User: The target is acyl carrier protein from Bacillales.

Target sequence: MMMTVEMKEKLKELVANTIEVDEFEEHDRFVEDFGVDSMMVLELVARIEKEFGVSIPDEYFAEFQTFADVALITEKCMKETESASL

Starting minibinder: PRALEIYDKIERELERRPRNPDAQMALPIIKRLKRKAEDILLSGRPVSLESIEELLQDARNLRNYVKRKPEEVREAVLPYVEELVREYERMRN

Predicted structure:
Amino acid sequence: MMMTVEMKEKLKELVANTIEVDEFEEHDRFVEDFGVDSMMVLELVARIEKEFGVSIPDEYFAEFQTFADVALITEKCMKETESASL
Amino acid sequence: PRALEIYDKIERELERRPRNPDAQMALPIIKRLKRKAEDILLSGRPVSLESIEELLQDARNLRNYVKRKPEEVREAVLPYVEELVREYERMRN
Repeated sequence: MMMTVEMKEKLKELVANTIEVDEFEEHDRFVEDFGVDSMMVLELVARIEKEFGVSIPDEYFAEFQTFADVALITEKCMKETESASL
Repeated sequence: PRALEIYDKIERELERRPRNPDAQMALPIIKRLKRKAEDILLSGRPVSLESIEELLQDARNLRNYVKRKPEEVREAVLPYVEELVREYERMRN
């Protein structure tokens, strides 16, 4: 399943609400620019999994450095979840 | 290990509140943290100081997370999370 513009906007809202930031750029870094910690990452993952019906392996959590990363990883996991549920 | 028993208590408190959205959001977080602690504490290998410090940091981050939650979840869970922090601090020392 490809991520639509509407899905990407929803993902942006989830991230903004989770890290409690009103505005951010796609390549702003969560830890360095906003002080995001590991619990915020876990909460973000849980919200994404619920909203998009995906499973995000723990090995990806270190790669959640920017929203661009979140969008890429979410789309990748949507494809992988779709393949695994045959 | 006592830390895993504490995670079990936290999980049960959250499960008793199926209609509370904060409890239901926290539940998968607790399950992931417990699995990590199980992997470290029940691996059969000696637990390194580095691993204990990682678990302690997880517990401290969890404490901050729970403190931000509404009273129903915070009051039910925070005492156990405080206990978890103290248990890991004991293990480090």

All structures and binding effects discussed here are computed predictions, not measurements.

Does giving the binder phenylalanine in place of Arg32, lysine in place of Asp39 and aspartate in place of Asn61 weaken binding?

Model: No, it strengthens predicted binding, giving a credible complex where the start has none. Phe32 rests against target Leu42, Asp58 and Phe61, plausibly suiting that partly hydrophobic patch. Binder Asp61 hydrogen-bonds to target Ser38 and contacts Met39, while binder Lys39 grazes target Asp58. All three mutations carry forward as the running best.

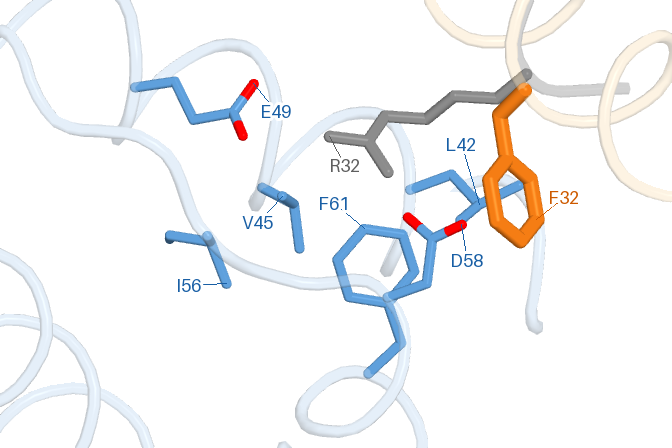
Phenylalanine in place of Arg32 near target Leu42, Asp58 and Phe61, with the old side chain gray, the new orange and target residues blue. Here and below, any dashes link polar atoms that lie close in one sampled model; some don't hold up in repeat predictions, and the text doesn't count them.

User: Predict how arginine in place of Met25, glutamine in place of Asp61 and histidine in place of Tyr65 affect complex formation.

Model: It is predicted to be disfavoured, with no reliable placement. In the running best, Met25 lies against target Glu43 and Arg47, while binder Asp61 and Tyr65 hydrogen-bond to target Ser38 and Glu43, respectively. Disturbing any of these could contribute.

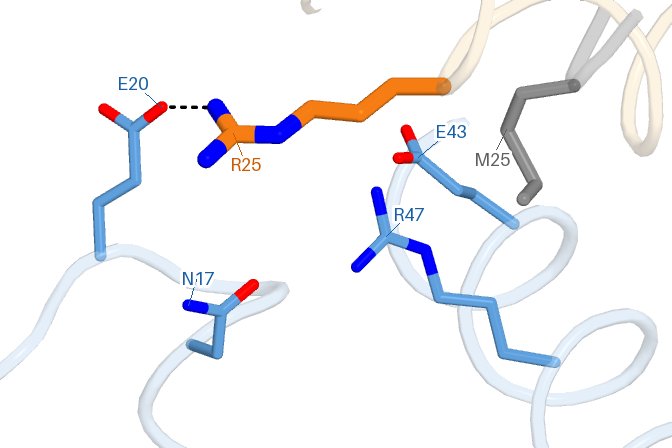
Arginine in place of Met25, near target Glu43 and Arg47.

User: With tryptophan in place of Phe32, phenylalanine in place of Leu33 and glutamate in place of Asp61, how well does it bind?

Model: Probably far less well, and no convincing complex emerges. All three side chains grow, which may spoil the fit around target Ser38, Met39 and Leu42.

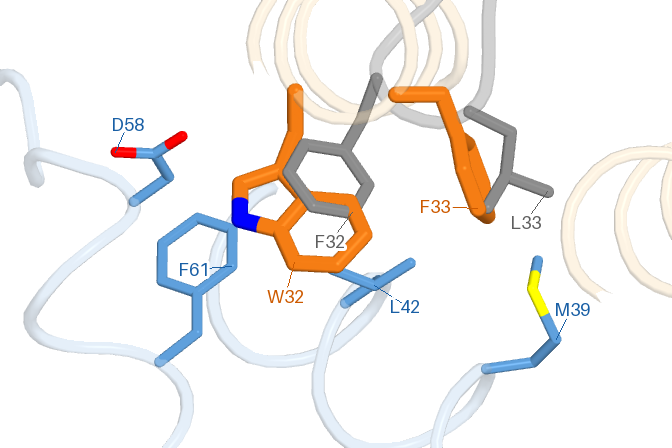
Tryptophan in place of Phe32 and phenylalanine in place of Leu33, near target Met39, Leu42 and Phe61.

User: Suppose I introduce leucine in place of both Met25 and Ala26. What happens to binding?

Model: Predicted binding increases greatly, making this the running best. Leu25 keeps methionine's contacts with target Glu43 and Arg47 and adds Ala46, while binder Tyr65 now also presses against target Glu43. Leucine may fit this helical surface more snugly, though Leu26, without lasting target contact, could help indirectly.

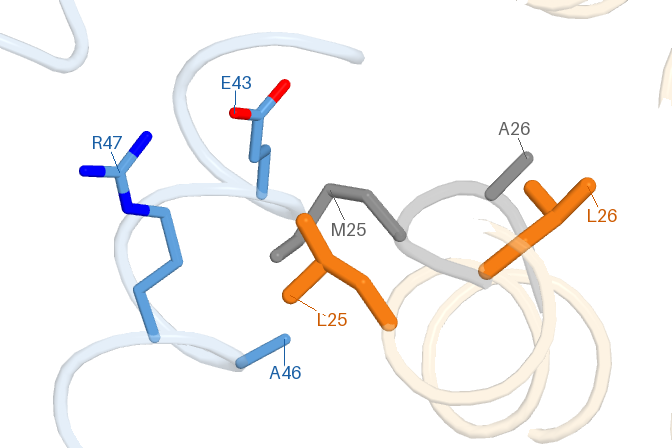
Leucine in place of Met25 and Ala26, with target Glu43, Ala46 and Arg47.

User: Do isoleucine in place of Leu25, arginine in place of Phe32 and valine in place of Leu33 disrupt association?

Model: Yes, predicted association suffers. Arg32 forms salt bridges with target Glu49 and Asp58 and hydrogen-bonds to the Ile56 backbone. However, binder positions 32 and 33 both lose target Leu42, and Ile25 loses target Ala46. The polar gains apparently cannot repay the lost packing.

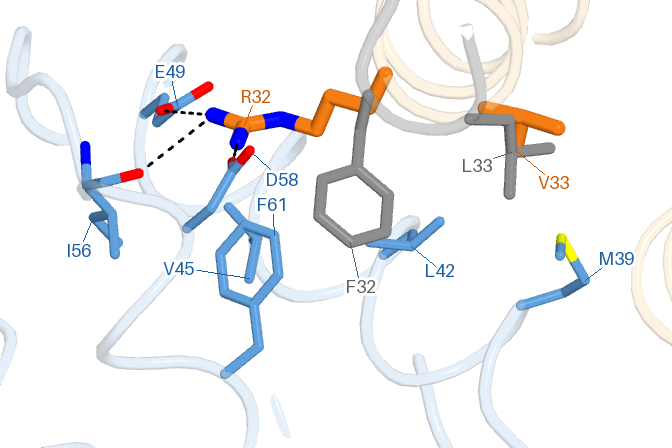
Arginine in place of Phe32 and valine in place of Leu33, near target Leu42, Glu49 and Asp58.

User: Do alanine in place of Lys9, threonine in place of Pro28 and arginine in place of Phe32 weaken binding?

Model: Yes, they are predicted to. Binder position 9 has no stable target contact, and Thr28 preserves the one with target Ala46. Arg32 again trades target Leu42 for salt bridges, which may barely repay the cost of stripping water from the charges.

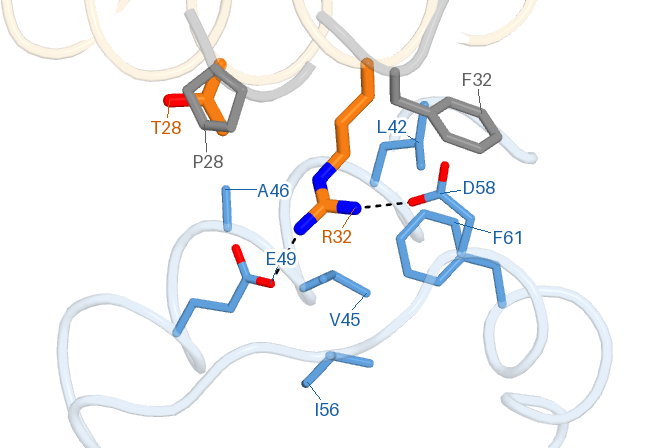
Arginine in place of Phe32 and threonine in place of Pro28, near target Leu42, Ala46, Glu49 and Asp58.

User: Predict the effect of methionine in place of Leu33 and histidine in place of Arg35 on complex formation.

Model: It is predicted to be strongly disfavoured. Leu33 sits against target Met39 and Leu42, whereas methionine only brushes Met39. Histidine, shorter and mostly neutral, gives up Arg35's salt bridge to target Asp58.

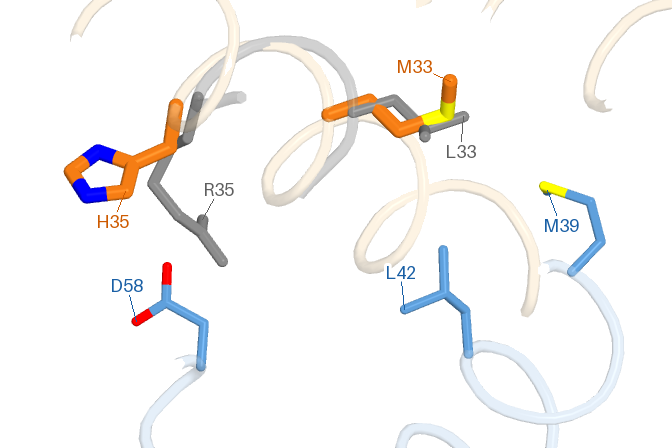
Methionine in place of Leu33 and histidine in place of Arg35, near target Met39, Leu42 and Asp58.

User: With isoleucine in place of Leu25, glutamate in place of Lys39 and threonine in place of Lys69, how well does it bind?

Model: Probably less well. Ile25 loses target Glu43, and both lysines' faint contacts with acidic target residues vanish. Binder Tyr65 loses its hydrogen bond, and Leu33 and Leu62 leave target Met39, although binder Ile29 reaches it. Removing positive charge may suit this acidic surface poorly.

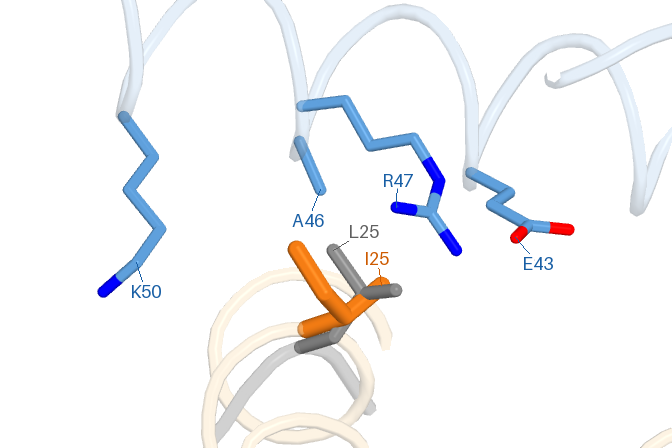
Isoleucine in place of Leu25, near target Glu43, Ala46 and Arg47.

User: What happens with phenylalanine in place of Leu25, threonine in place of Ile29 and tyrosine in place of Arg68?

Model: Predicted binding decreases sharply, leaving no dependable pose. Threonine may weaken Ile29's packing against target Leu42 and Glu43, and phenylalanine may crowd Leu25's site. Arg68 has only a glancing contact with target Met40 to lose.

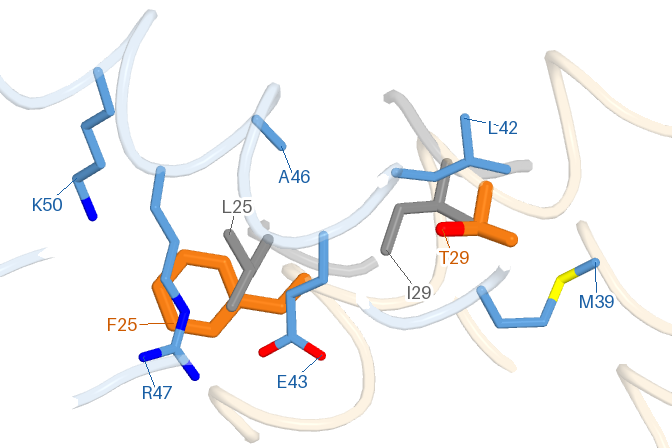
Phenylalanine in place of Leu25 and threonine in place of Ile29, near target Leu42, Glu43 and Ala46.

User: Does phenylalanine in place of both Leu33 and Leu62 disrupt association?

Model: Yes, modelled association weakens. Phe33 retains target Met39 and Leu42, but Phe62 hardly meets Met39, and binder Ile29 loses target Glu43. The rings may prevent the helices from settling together.

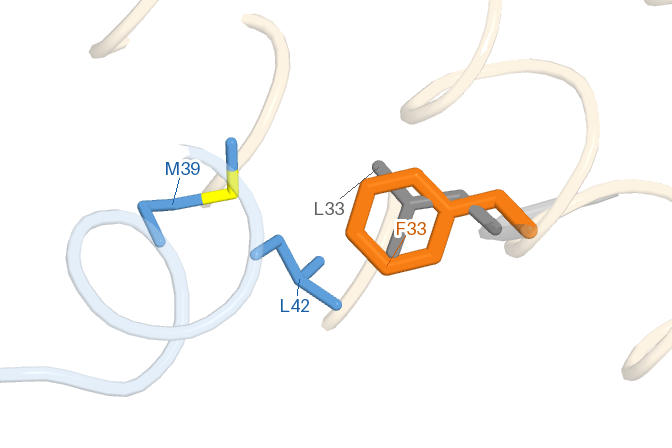
Phenylalanine in place of Leu33, near target Met39 and Leu42.

User: Do lysine in place of Arg35, tryptophan in place of the binder's Asp58 and valine in place of Tyr65 weaken binding?

Model: Yes, severely in the prediction, which yields no trustworthy complex. Valine cannot reproduce Tyr65's hydrogen bond to target Glu43, lysine may pair less well with target Asp58, and tryptophan adds bulk beside target Met39. Their effects cannot be separated.

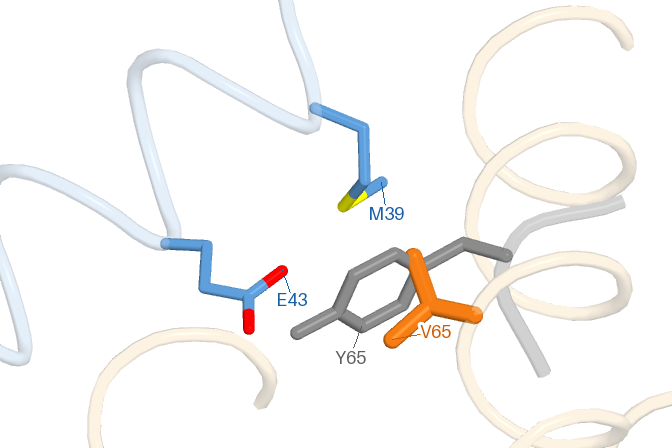
Valine in place of Tyr65, near target Met39 and Glu43.

User: Predict complex formation with valine in place of Leu25, tyrosine in place of Leu33 and alanine in place of Leu62.

Model: It is expected to be heavily disfavoured. Tyr33 keeps leucine's contacts, but Val25 only skims target Glu43 and Ala46, and Ala62 loses target Met39. Binder Ile29 picks up that methionine, yet Tyr65 loses its hydrogen bond. The shortened side chains probably leave gaps.

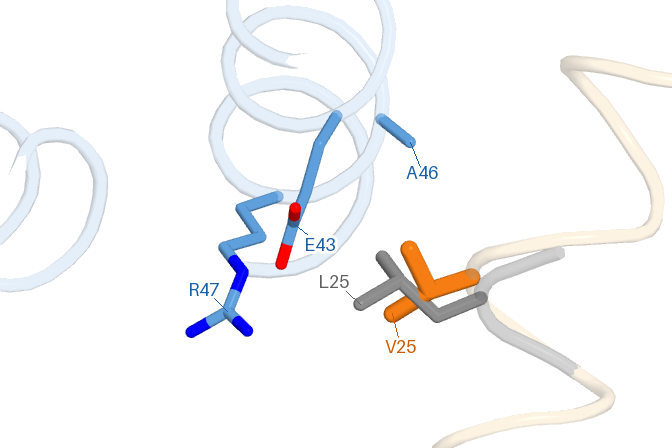
Valine in place of Leu25, near target Glu43, Ala46 and Arg47.

User: With isoleucine in place of Leu25, methionine in place of Phe32 and aspartate in place of Tyr65, how well does it bind?

Model: Probably much less well, and its placement becomes uncertain. Two aromatic rings that cover target Met39, Leu42 and Phe61 disappear, and aspartate may repel target Glu43.

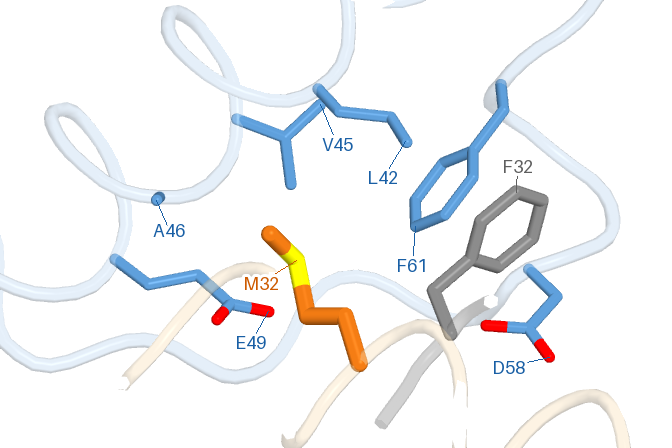
Methionine in place of Phe32, near target Leu42, Val45 and Phe61.

User: Suppose I introduce threonine in place of Pro28 and alanine in place of both Leu33 and Val81. What happens?

Model: Predicted binding increases, and this mutant becomes the running best. Thr28 keeps target Ala46, Ala33 merely brushes target Leu42, and Ala81 makes no lasting contact. Elsewhere, binder Phe32 exchanges target Asp58 for Val45 and Ala46, and binder Lys39 gains a salt bridge to target Asp58, although Leu25 loses target Ala46 and Arg47. The binder may shift to seat Phe32 in more hydrophobic surroundings, but no single mutation can take the credit.

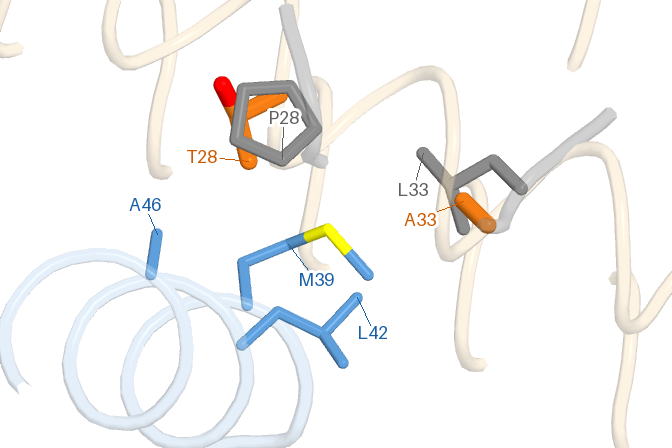
Alanine in place of Leu33 and threonine in place of Pro28, near target Met39, Leu42 and Ala46.

User: Do serine in place of Ala33, glutamine in place of Arg35 and methionine in place of Leu62 disrupt association?

Model: Yes, predicted association is badly disrupted. Ser33 and Met62 keep the existing contacts, but neutral Gln35 loses the salt bridge to target Asp58. Binder Asp58 and Asp61 each lose a hydrogen bond to target Ser38. Extra packing by binder Leu25 and Ile29 apparently cannot compensate.

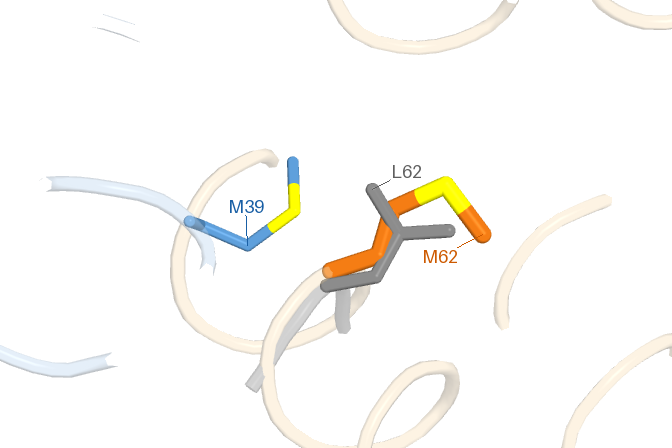
Methionine in place of Leu62, near target Met39.

User: Do glutamate in place of Arg19 and arginine in place of Glu71 weaken binding?

Model: No, predicted binding looks unaffected. Neither position consistently touches the target with either charge, and the running best stays unchanged.

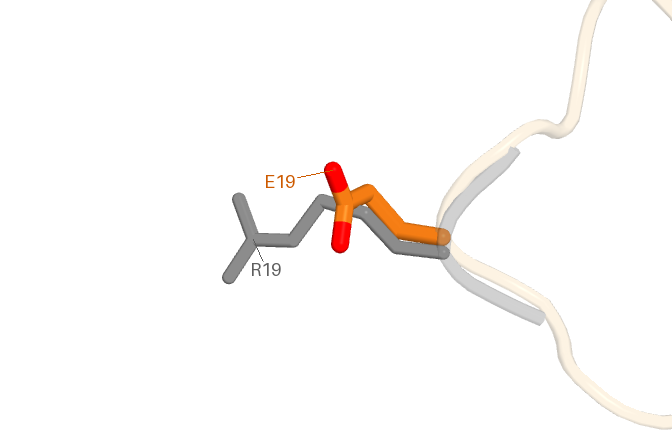
Glutamate in place of Arg19, with no target residue close enough to draw.

User: Predict complex formation with alanine in place of Lys9 and serine in place of Glu50.

Model: It is predicted to be essentially unaffected. Neither position engages the target before or after, and these mutations are not kept.

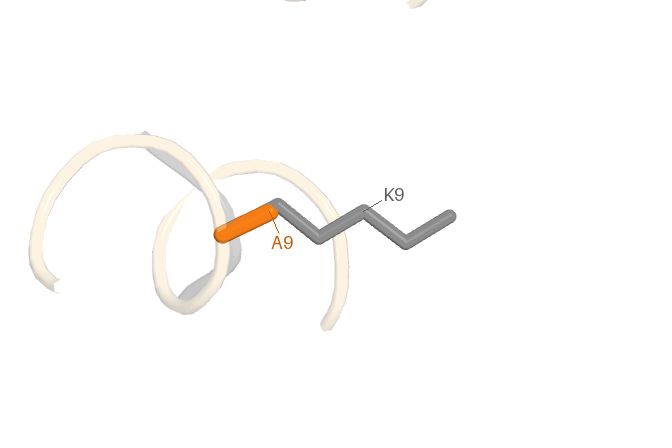
Alanine in place of Lys9, with no target residue nearby.

User: With valine in place of Phe32 and tyrosine in place of Asp61, how well does it bind?

Model: Probably far less well, with no clear docking position. Valine seems too small to span target Leu42, Val45, Ala46 and Phe61. Tyrosine removes a like charge beside target Asp37, but is unlikely to reproduce aspartate's hydrogen bonds to the backbone and side chain of target Ser38.

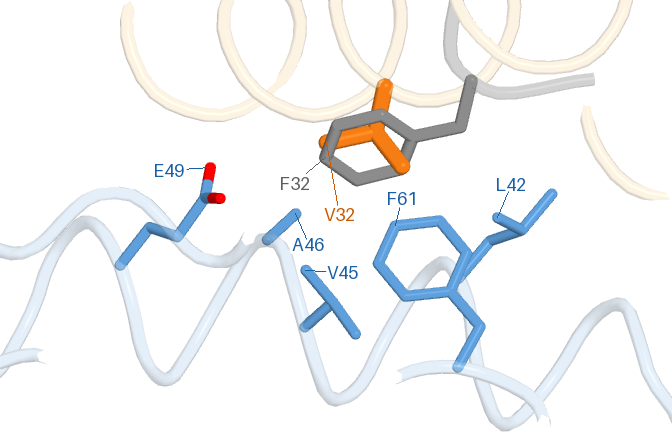
Valine in place of Phe32, near target Leu42, Val45, Ala46 and Phe61.

User: What happens with glutamate in place of Asp61, lysine in place of Tyr65 and histidine in place of Arg68?

Model: Predicted binding falls steeply, and no reliable complex remains. Glutamate keeps the charge but may overshoot target Ser38, while lysine lacks the ring that lies against target Met39 and Glu43. Arg68 has little direct contact to lose.

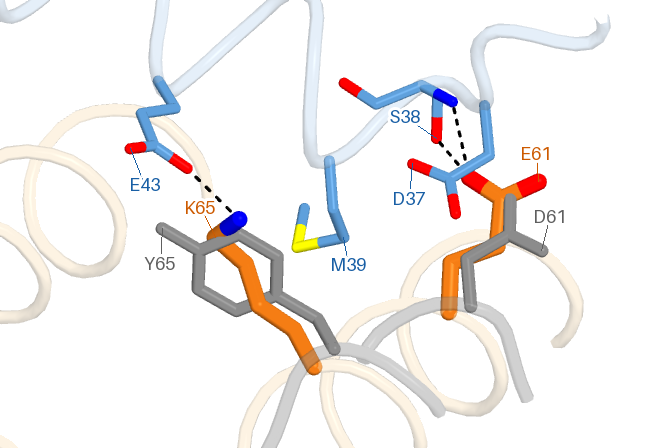
Glutamate in place of Asp61 and lysine in place of Tyr65, near target Asp37, Ser38, Met39 and Glu43.

User: Which design is best overall, and what does this target want?

Model: The best carries Leu25, Leu26, Thr28, Phe32, Ala33, Lys39, Asp61 and Ala81. It has a confidently modelled interface and is predicted to bind far better than the start.

Final sequence: PRALEIYDKIERELERRPRNPDAQLLLTIIKFAKRKAEKILLSGRPVSLESIEELLQDARDLRNYVKRKPEEVREAVLPYAEELVREYERMRN

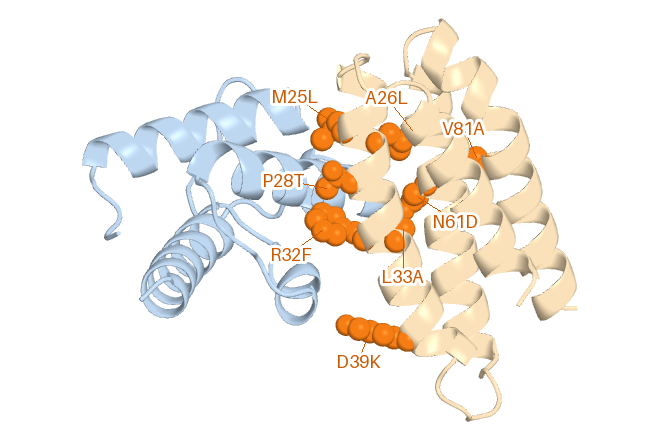
The final complex, with the target pale blue, the binder pale orange and side chains differing from the start as orange spheres.

The predictions favour hydrophobic packing flanked by polar anchors. On the binder's second helix, that means phenylalanine at 32 against target Leu42, Val45, Ala46 and Phe61, supported by leucine at 25, isoleucine at 29 and compact residues at 28 and 33. Positive Arg35 and Lys39 pair with target Asp58. On the third helix, aspartates at 58 and 61 hydrogen-bond to target Ser38, Leu62 and Tyr65 cover target Met39, and the tyrosine also hydrogen-bonds to target Glu43.

The predictions disfavour mutants that replace Phe32, even for extra salt bridges, or give up Arg35, Asp61 or Tyr65. They also disfavour those with beta-branched or aromatic residues at 25, aromatic residues at 33, or a much larger or smaller side chain at 62. Because the mutations come in groups, these preferences for individual positions remain inferences.